A phenylalanine on a loop, next to an exposed β-strand edge, is the landmark of this site on the YCII-related domain-containing protein from Actinomycetes. The site continues across a leucine-rich sheet to a helix near the C-terminus. All structures and binding effects described here come from computed models, and none has been measured.

Target sequence: MKYLLLIYNNSAADPDPEARLQGHVTLFKELNEAGTVLSSAALGGAGVQTVRTHGRGGAPAVTDGPFLEAKELLAGYYLVDCETPEEAAAIAARIPCGVGGAVEIRPVNEAVTDAVRGDAPYRI

Starting minibinder, 64 residues: SVDDDEVVMEVSEDARGNRLILARLEAEDGKIYEAPELFRADVTLEEAVAVSDERVREEAREDQ

In silico complex, binder last:
Amino acid sequence: MKYLLLIYNNSAADPDPEARLQGHVTLFKELNEAGTVLSSAALGGAGVQTVRTHGRGGAPAVTDGPFLEAKELLAGYYLVDCETPEEAAAIAARIPCGVGGAVEIRPVNEAVTDAVRGDAPYRI
Amino acid sequence: SVDDDEVVMEVSEDARGNRLILARLEAEDGKIYEAPELFRADVTLEEAVAVSDERVREEAREDQ
């Protein structure tokens, strides 16, 4: 089953960004050798948009910036293929987050997974 | 009805142009539904928004 591991960082609390980046590189290499990771990427705060849609057929409204005003920022993702949710949780626990960071684990819709399936790990 | 509720989406893009969309719907009873979707770069924003909108409404519909 495929899982999307969403990484939320508290950017104000990262004492060693270089070590955290290296942790991601190491983890990605291990998961890629095992065939577990299908895709991973960092997400920048620049270019984030908020889109609002209404069920009554109005045009979507687009504004710049994130919807969430909290200090937690969506910093990246891993897309993984695991047999059990316990395996996905174990991978999530290895993801280096900043202090106060978190990883949200979400099962992936099969059709979307097919649309985003990459050939190779993308460069970090 | 969840079909009339507003969906709010946070759209993020990676360096390769893939998009992660976090869609959220708050139903009239205050219940929150969230559906993350990851799209390849060759899916337009308009297409991605439409898929994400329907996905979160479908989740809410099944639960309500």
């Amino acid at each position: 089953m495929k899982y999307l591991l969403l990484i939320y960082n508290n950017s104000a609390a990262d004492p060693d960004p270089e070590a955290r980046l290296q942790g991601h590189v190491t983890l990605f290499k291990e998961l890629n050798e095992a065939g577990t990771v299908l895709s991973s990427a960092a997400l920048g705060g620049a270019g984030v948009q908020t889109v609002r849609t209404h069920g009554r057929g109005g045009a979507p409204a687009v504004t710049d910036g994130p919807f969430l005003e909290a200090k937690e920022l969506l910093a990246g993702y891993y897309l993984v293929d695991c047999e059990t949710p316990e395996e996905a949780a174990a991978i999530a626990a290895r993801i280096p987050c900043g202090v106060g960071g978190a990883v949200e684990i979400r099962p992936v819709n099969e059709a979307v997974t097919d649309a985003v399936r990459g050939d190779a790990p993308y460069r970090i | 009805s969840v079909d009339d509720d507003e969906v709010v989406m946070e759209v993020s893009e990676d360096a390769r142009g893939n998009r992660l969309i976090l869609a959220r719907l708050e139903a009239e009873d205050g219940k929150i539904y969230e559906a993350p979707e990851l799209f390849r770069a060759d899916v337009t924003l308009e297409e991605a928004v439409a898929v994400s909108d329907e996905r979160v409404r479908e989740e809410a519909r099944e639960d309500q």

In the starting model, the binder's first strand pairs with the target's edge: binder Val7, Met9 and Val11 make backbone hydrogen bonds with target Thr53, Val51 and Gln49, respectively. The binder's second and third strands cover the target's sheet, and its helix reaches target Val51 and Thr53. Every mutation is in the binder, and each round is compared with the baseline, the best design up to that point.

Round 1 makes p.Glu34Asp, and the predicted affinity flag is flat. On the binder's third strand, Glu34 sits near the like-charged target Glu104 and hydrogen-bonds through its backbone to target Arg106. The shorter aspartate keeps the bond and avoids the close approach of charges, while binder Pro36 loses touch with target Leu4. The baseline stays.

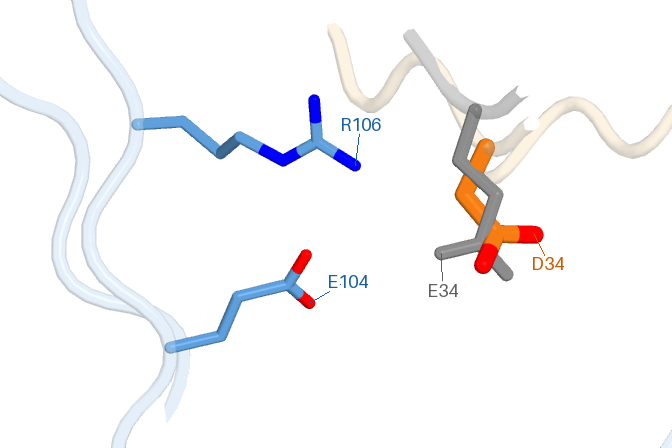
The p.Glu34Asp site, with the old side chain in gray, the new one in orange, and target Glu104 and Arg106 in blue. These views use one predicted model apiece and draw its polar contacts as dashes; only those that persist from model to model count as bonds in the text.

In round 2, the p.Arg40Pro variant is predicted to keep the strength of the baseline. Arg40, in a binder loop, lies against target Ala115 and Val116 and hydrogen-bonds to the Ala115 backbone. Proline rests on target Tyr122 instead, an apparently even trade that is not adopted.

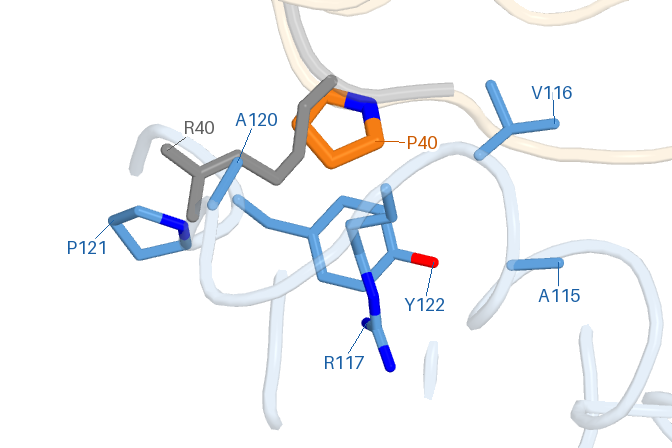
The p.Arg40Pro mutation near target Ala115, Val116 and Tyr122.

Scoring p.Glu6Arg + p.Glu37Ala in round 3 suggests poorer binding. Binder loop residue Glu6 touches target Arg52 and His54 and hydrogen-bonds to the histidine, whereas arginine retains only the His54 packing. On the third strand, alanine gives up Glu37's faint contact with target Asn109 and Val112, and the bond from binder Asp14 to target Tyr77 also disappears. A positive charge beside Arg52 may be unwelcome, but the two mutations are not separated, and both are dropped.

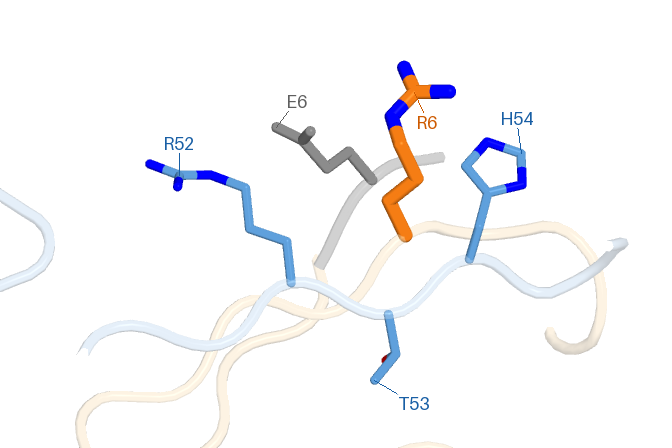
The p.Glu6Arg mutation beside target Arg52, Thr53 and His54.

Round 4 makes p.Glu13Pro, and the predicted affinity flag is up. Near the end of the binder's first strand, Glu13 only grazes target Leu43 and Gly44, while proline settles against target Gly47. Farther away, binder Glu37 gains a hydrogen bond to target Thr113 and binder Arg55 meets target Asn109. Proline restricts the backbone and may steady the strand beside this target loop. The variant becomes the baseline.

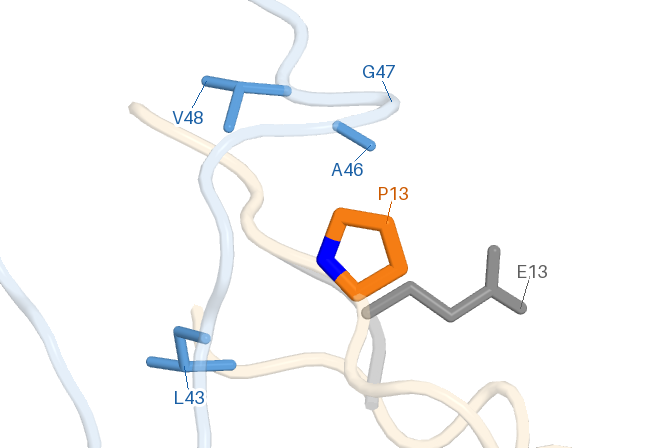
The p.Glu13Pro mutation with target Leu43, Ala46, Gly47 and Val48.

In round 5, the p.Val11Leu + p.Arg24Glu variant is predicted to lose a great deal of strength against the baseline. Binder Val11 normally pairs with the backbone of target Gln49, and second-strand Arg24 brushes target Phe67. The variant cannot be placed reliably on the target, so there are no new contacts to interpret. Losing a β-branched residue could unsettle the paired strand, though the charge reversal may also matter. Neither is kept.

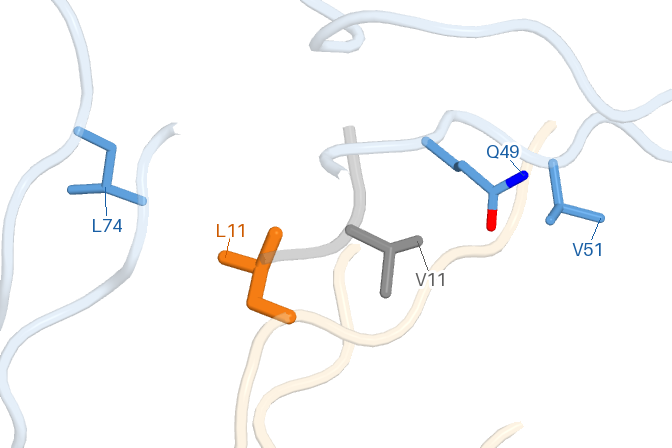
The p.Val11Leu mutation among target Gln49, Val51 and Leu74.

Scoring p.Leu22Ile in round 6 suggests unchanged binding. At this second-strand position, both isomers make only glancing contact with target Leu6, Tyr8 and Leu74, which may be why branching matters little. Binder Glu10 adds a hydrogen bond to the backbone of target Leu68, but the baseline stands.

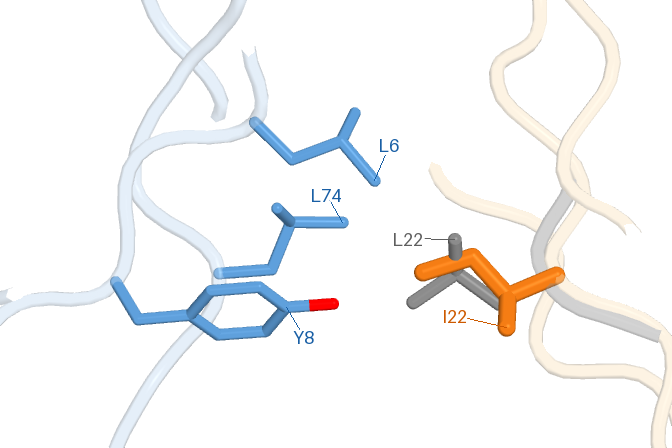
The p.Leu22Ile mutation facing target Leu6, Tyr8 and Leu74.

Round 7 makes p.Arg24Trp, and the predicted affinity flag is flat. Tryptophan lies against target Phe67, which the arginine scarcely reaches. Two aromatic rings are reasonable partners, and the contacts do not explain why the pairing brings no gain. The binder keeps Arg24.

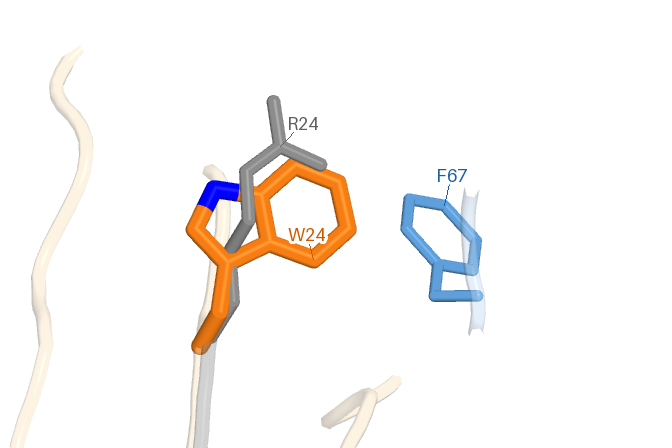
The p.Arg24Trp mutation next to target Phe67.

In round 8, the p.Val7Asn variant is expected to bind far more weakly than the baseline. Binder Val7 pairs with target Thr53 at the start of the first strand, and with asparagine no trustworthy bound arrangement emerges. Although the pairing uses backbone atoms, valine favors an extended strand much more than asparagine does, so the side chain plausibly helps hold that backbone in shape. Valine stays.

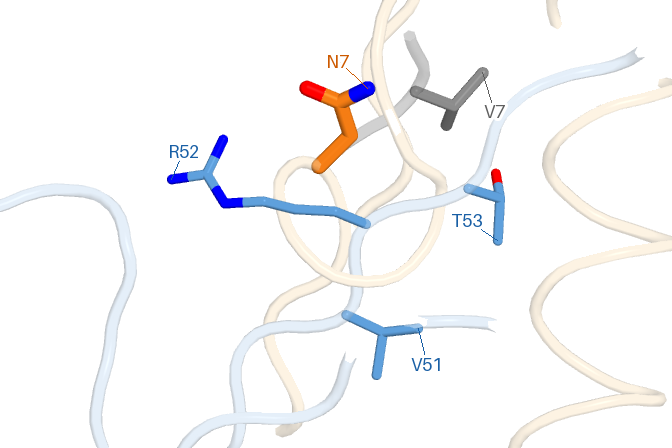
The p.Val7Asn variant overlaid on the earlier design's pose, with target Val51, Arg52 and Thr53.

Scoring p.Phe39Met + p.Arg40Ala in round 9 suggests unchanged binding. These residues end the binder's third strand and begin the next loop. Neither has a lasting target contact in the current baseline or in the variant, which fits the outcome, and the pair is set aside.

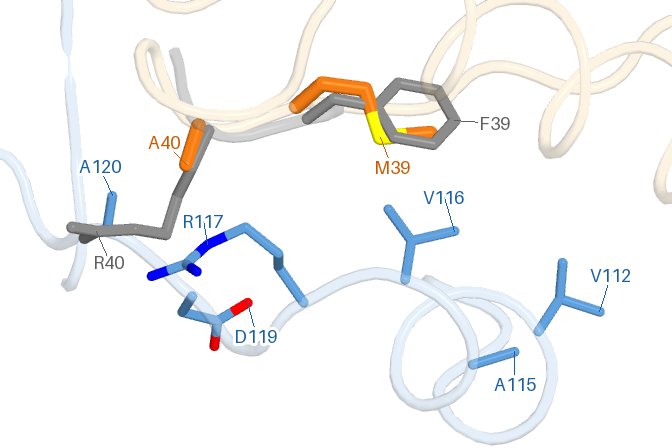
The p.Phe39Met + p.Arg40Ala pair with target Val112, Ala115, Val116 and Arg117.

Round 10 makes p.Glu10Gln + p.Ser12His, and the predicted affinity flag is flat. On the first strand, glutamine does what glutamate does, touching target Val48 and Pro66 and hydrogen-bonding to the backbone of target Phe67. Histidine keeps serine's contact with target Leu43 and also reaches target Val48 and Leu74. The wider footprint brings no evident benefit, and the baseline is retained.

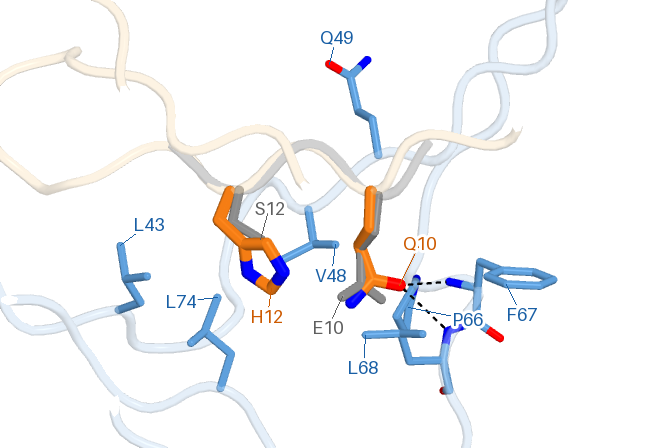
The p.Glu10Gln + p.Ser12His pair with target Leu43, Val48, Pro66, Phe67 and Leu74.

In round 11, the p.Glu10Gln + p.Leu45Phe variant is predicted to gain strength over the baseline. Binder Gln10 again preserves the glutamate's contacts. On the binder's helix, Leu45 just skims target Gln49, whereas phenylalanine covers target Gln49, Val51 and Val62, and binder Met9 now presses on Val51 too. A larger ring filling this mostly nonpolar patch is a plausible explanation, but it is not tested alone, so the gain belongs to the pair. Both join p.Glu13Pro in the baseline.

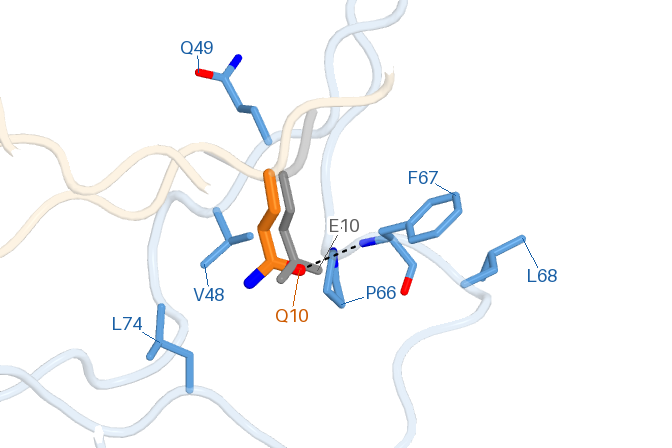
The p.Glu10Gln mutation beside target Val48, Pro66 and Phe67.

Scoring p.Asp53Glu in round 12 suggests unchanged binding. Either acid on the binder's helix hydrogen-bonds to target Thr53, and the longer glutamate also leans against it. Binder Arg16 picks up a bond to target Ser39. Both lengths seem to serve, and aspartate remains.

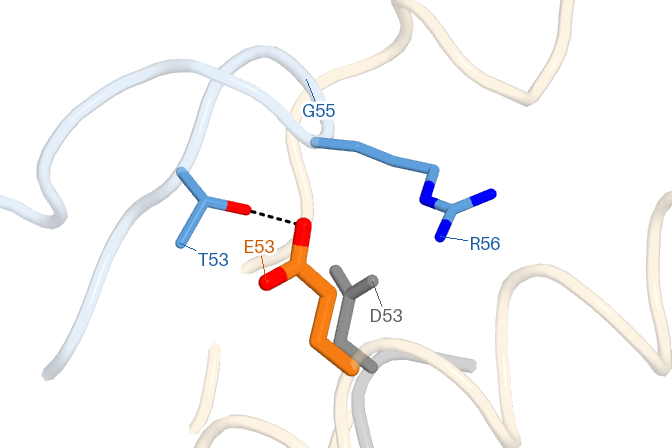
The p.Asp53Glu mutation near target Thr53, Gly55 and Arg56.

Round 13 makes p.Leu20Tyr + p.Pro36Ile, and the predicted affinity flag is sharply down. From the second strand, binder Leu20 nestles among target Leu4, Leu6, Leu43 and Leu74. Tyrosine keeps only Leu43 of these and meets target Tyr77. On the third strand, isoleucine retains proline's contact with target Leu4 but loses target Arg106.

Binder Asp14 also loses its bond to target Tyr77, and binder Val51 and Arg55 part from target Val116 and Val112. A bulky, polar-tipped ring may fit the leucine cluster badly and displace its neighbors, although the isoleucine could contribute. The pair is discarded.

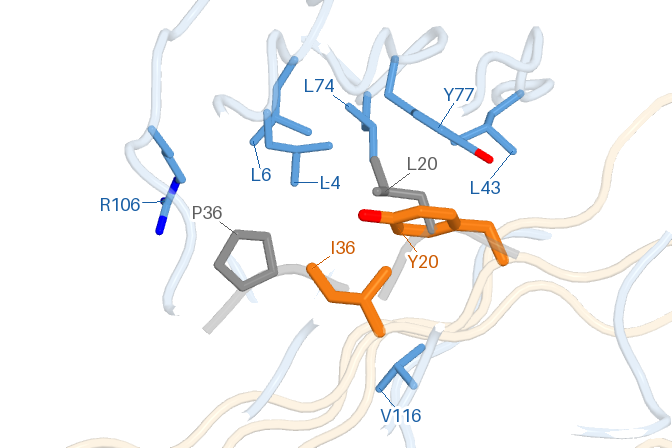
The p.Leu20Tyr + p.Pro36Ile pair with target Leu4, Leu6, Leu43, Leu74, Tyr77 and Arg106.

In round 14, the p.Arg55Ile variant keeps the modelled strength of the baseline. This binder helix position exchanges target Val112 for target Thr113 and Val116. Binder Glu58 takes over at Val112, while binder Val51 leaves Val116. The packing seems merely redistributed, and the mutation is not carried forward.

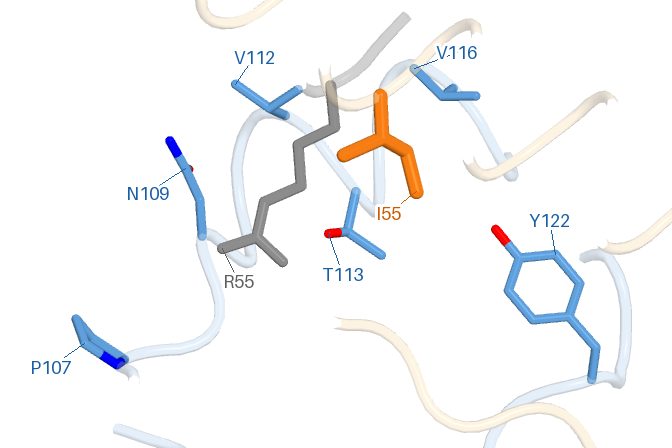
The p.Arg55Ile mutation opposite target Val112, Thr113 and Val116.

Scoring p.Phe39Met alone in round 15 suggests unchanged binding. Methionine reaches target Tyr122 and Arg123, where phenylalanine has no consistent partner. Binder Asn18, Arg40 and Val51 also find contacts along the target's tail, with Val51 leaving target Val116. That terminal loop may be too mobile to reward them, and the baseline holds.

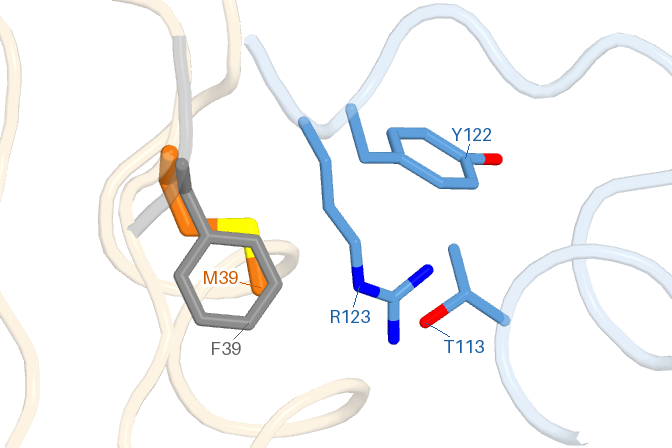
The p.Phe39Met mutation with target Thr113, Tyr122 and Arg123.

Round 16 combines p.Asp53Glu + p.Arg55Ile, and the predicted affinity flag is flat. Each behaves as it does alone: glutamate bonds to and touches target Thr53, and isoleucine meets target Thr113 and Val116. Among other shifts, binder Phe39 and Arg40 engage target Tyr122, and binder Leu20 loses target Leu43. The two neutral mutations remain neutral together and are left out.

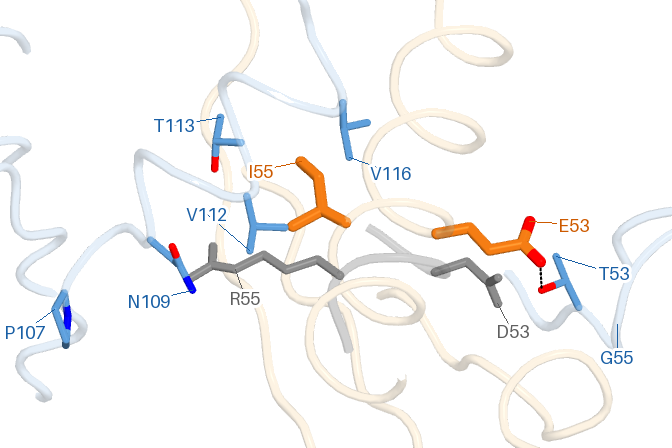
The p.Asp53Glu + p.Arg55Ile pair with target Thr53, Val112, Thr113 and Val116.

In round 17, the p.Glu47Gln variant is predicted to match the strength of the baseline. Glu47 on the binder's helix forms a salt bridge with target Arg117, and neutral glutamine lets go of the target. Binder Leu38, Phe39 and Arg40 replace binder Val51 and Arg55 against the target's helix. The bridge may be worth little, or the new packing may compensate. Glutamate is retained.

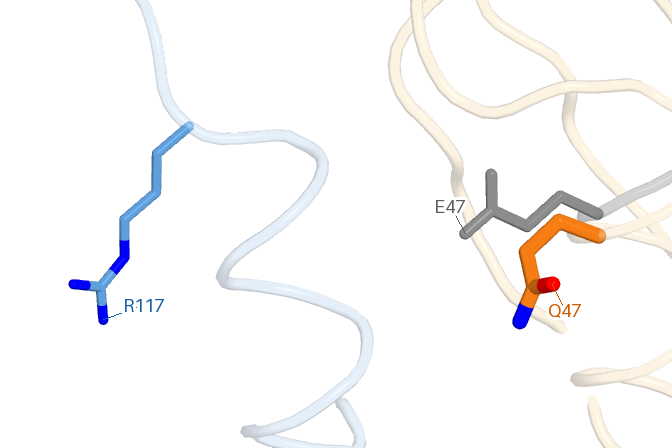
The p.Glu47Gln mutation and target Arg117.

Scoring p.Arg16Ile + p.Leu20His in round 18 suggests much poorer binding. In the baseline, binder loop residue Arg16 hydrogen-bonds to the backbone of target Ser40, and binder Leu20 occupies the leucine cluster. The variant yields no dependable model of the complex and is dropped. Burying polar histidine among leucines would be costly, in line with round 13, but here too a second mutation prevents a firm attribution.

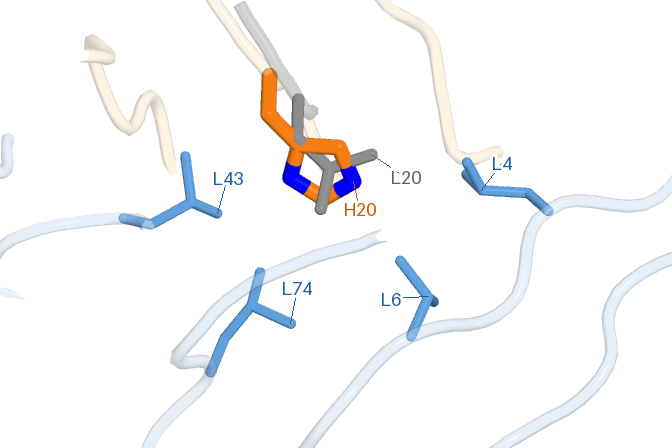
The p.Leu20His mutation among target Leu4, Leu6, Leu43 and Leu74.

Round 19 makes p.Val8Ile + p.Pro36Ala, and the predicted affinity flag is flat. On the first strand, isoleucine keeps valine's contact with target Phe67 but not with target Arg52, which also loses its salt bridge to binder Glu6. Alanine holds target Arg106 and gives up target Leu4. These losses appear tolerable, perhaps helped by a new bond from binder Arg16 to target Ser39. The baseline is unchanged.

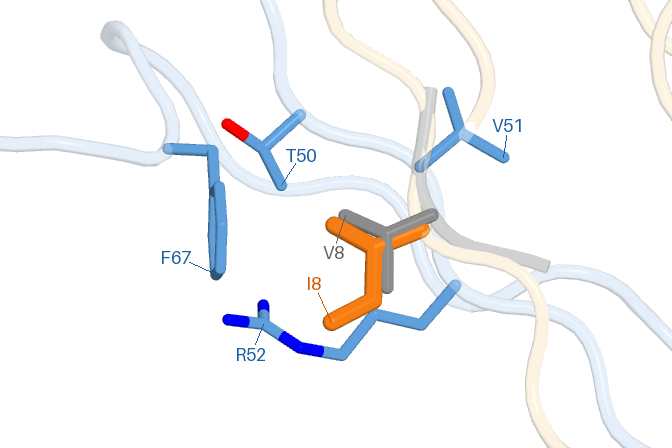
The p.Val8Ile mutation with target Thr50, Val51, Arg52 and Phe67.

The best design overall comes from round 11 and carries p.Glu10Gln + p.Glu13Pro + p.Leu45Phe. It is predicted to bind better than the starting design, and its interface is modelled with confidence.

Final sequence: SVDDDEVVMQVSPDARGNRLILARLEAEDGKIYEAPELFRADVTFEEAVAVSDERVREEAREDQ

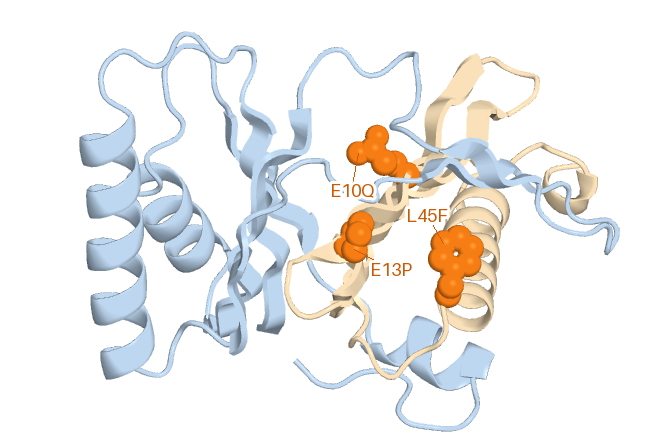
The whole final complex, with the target in pale blue, the binder in pale orange, and side chains that differ from the start as orange spheres.

The predictions favor a binder that pairs a strand with target Gln49, Val51 and Thr53. Binder Val7, Met9 and Val11 carry that pairing, and strand-forming side chains appear to suit it, most clearly valine at position 7. Proline is favored at binder position 13, beside target Gly47. So is the combination of an aromatic ring at position 45, over target Val51 and Val62, with glutamine at position 10, bonded to the backbone of target Phe67. On the target's leucine cluster, the favored models all keep an aliphatic leucine at binder position 20, with proline or the small alanine at position 36.

The predictions argue against asparagine at binder position 7. On the weaker evidence of paired mutations, they also discourage polar rings at position 20, a positive charge at position 6 beside target Arg52, and leucine at position 11 together with glutamate at 24. Extra contacts with the target's tail, reshuffled packing on its C-terminal helix and a tryptophan against its Phe67 leave predicted binding about the same, so the paired strand and the nonpolar packing on either side of it take priority.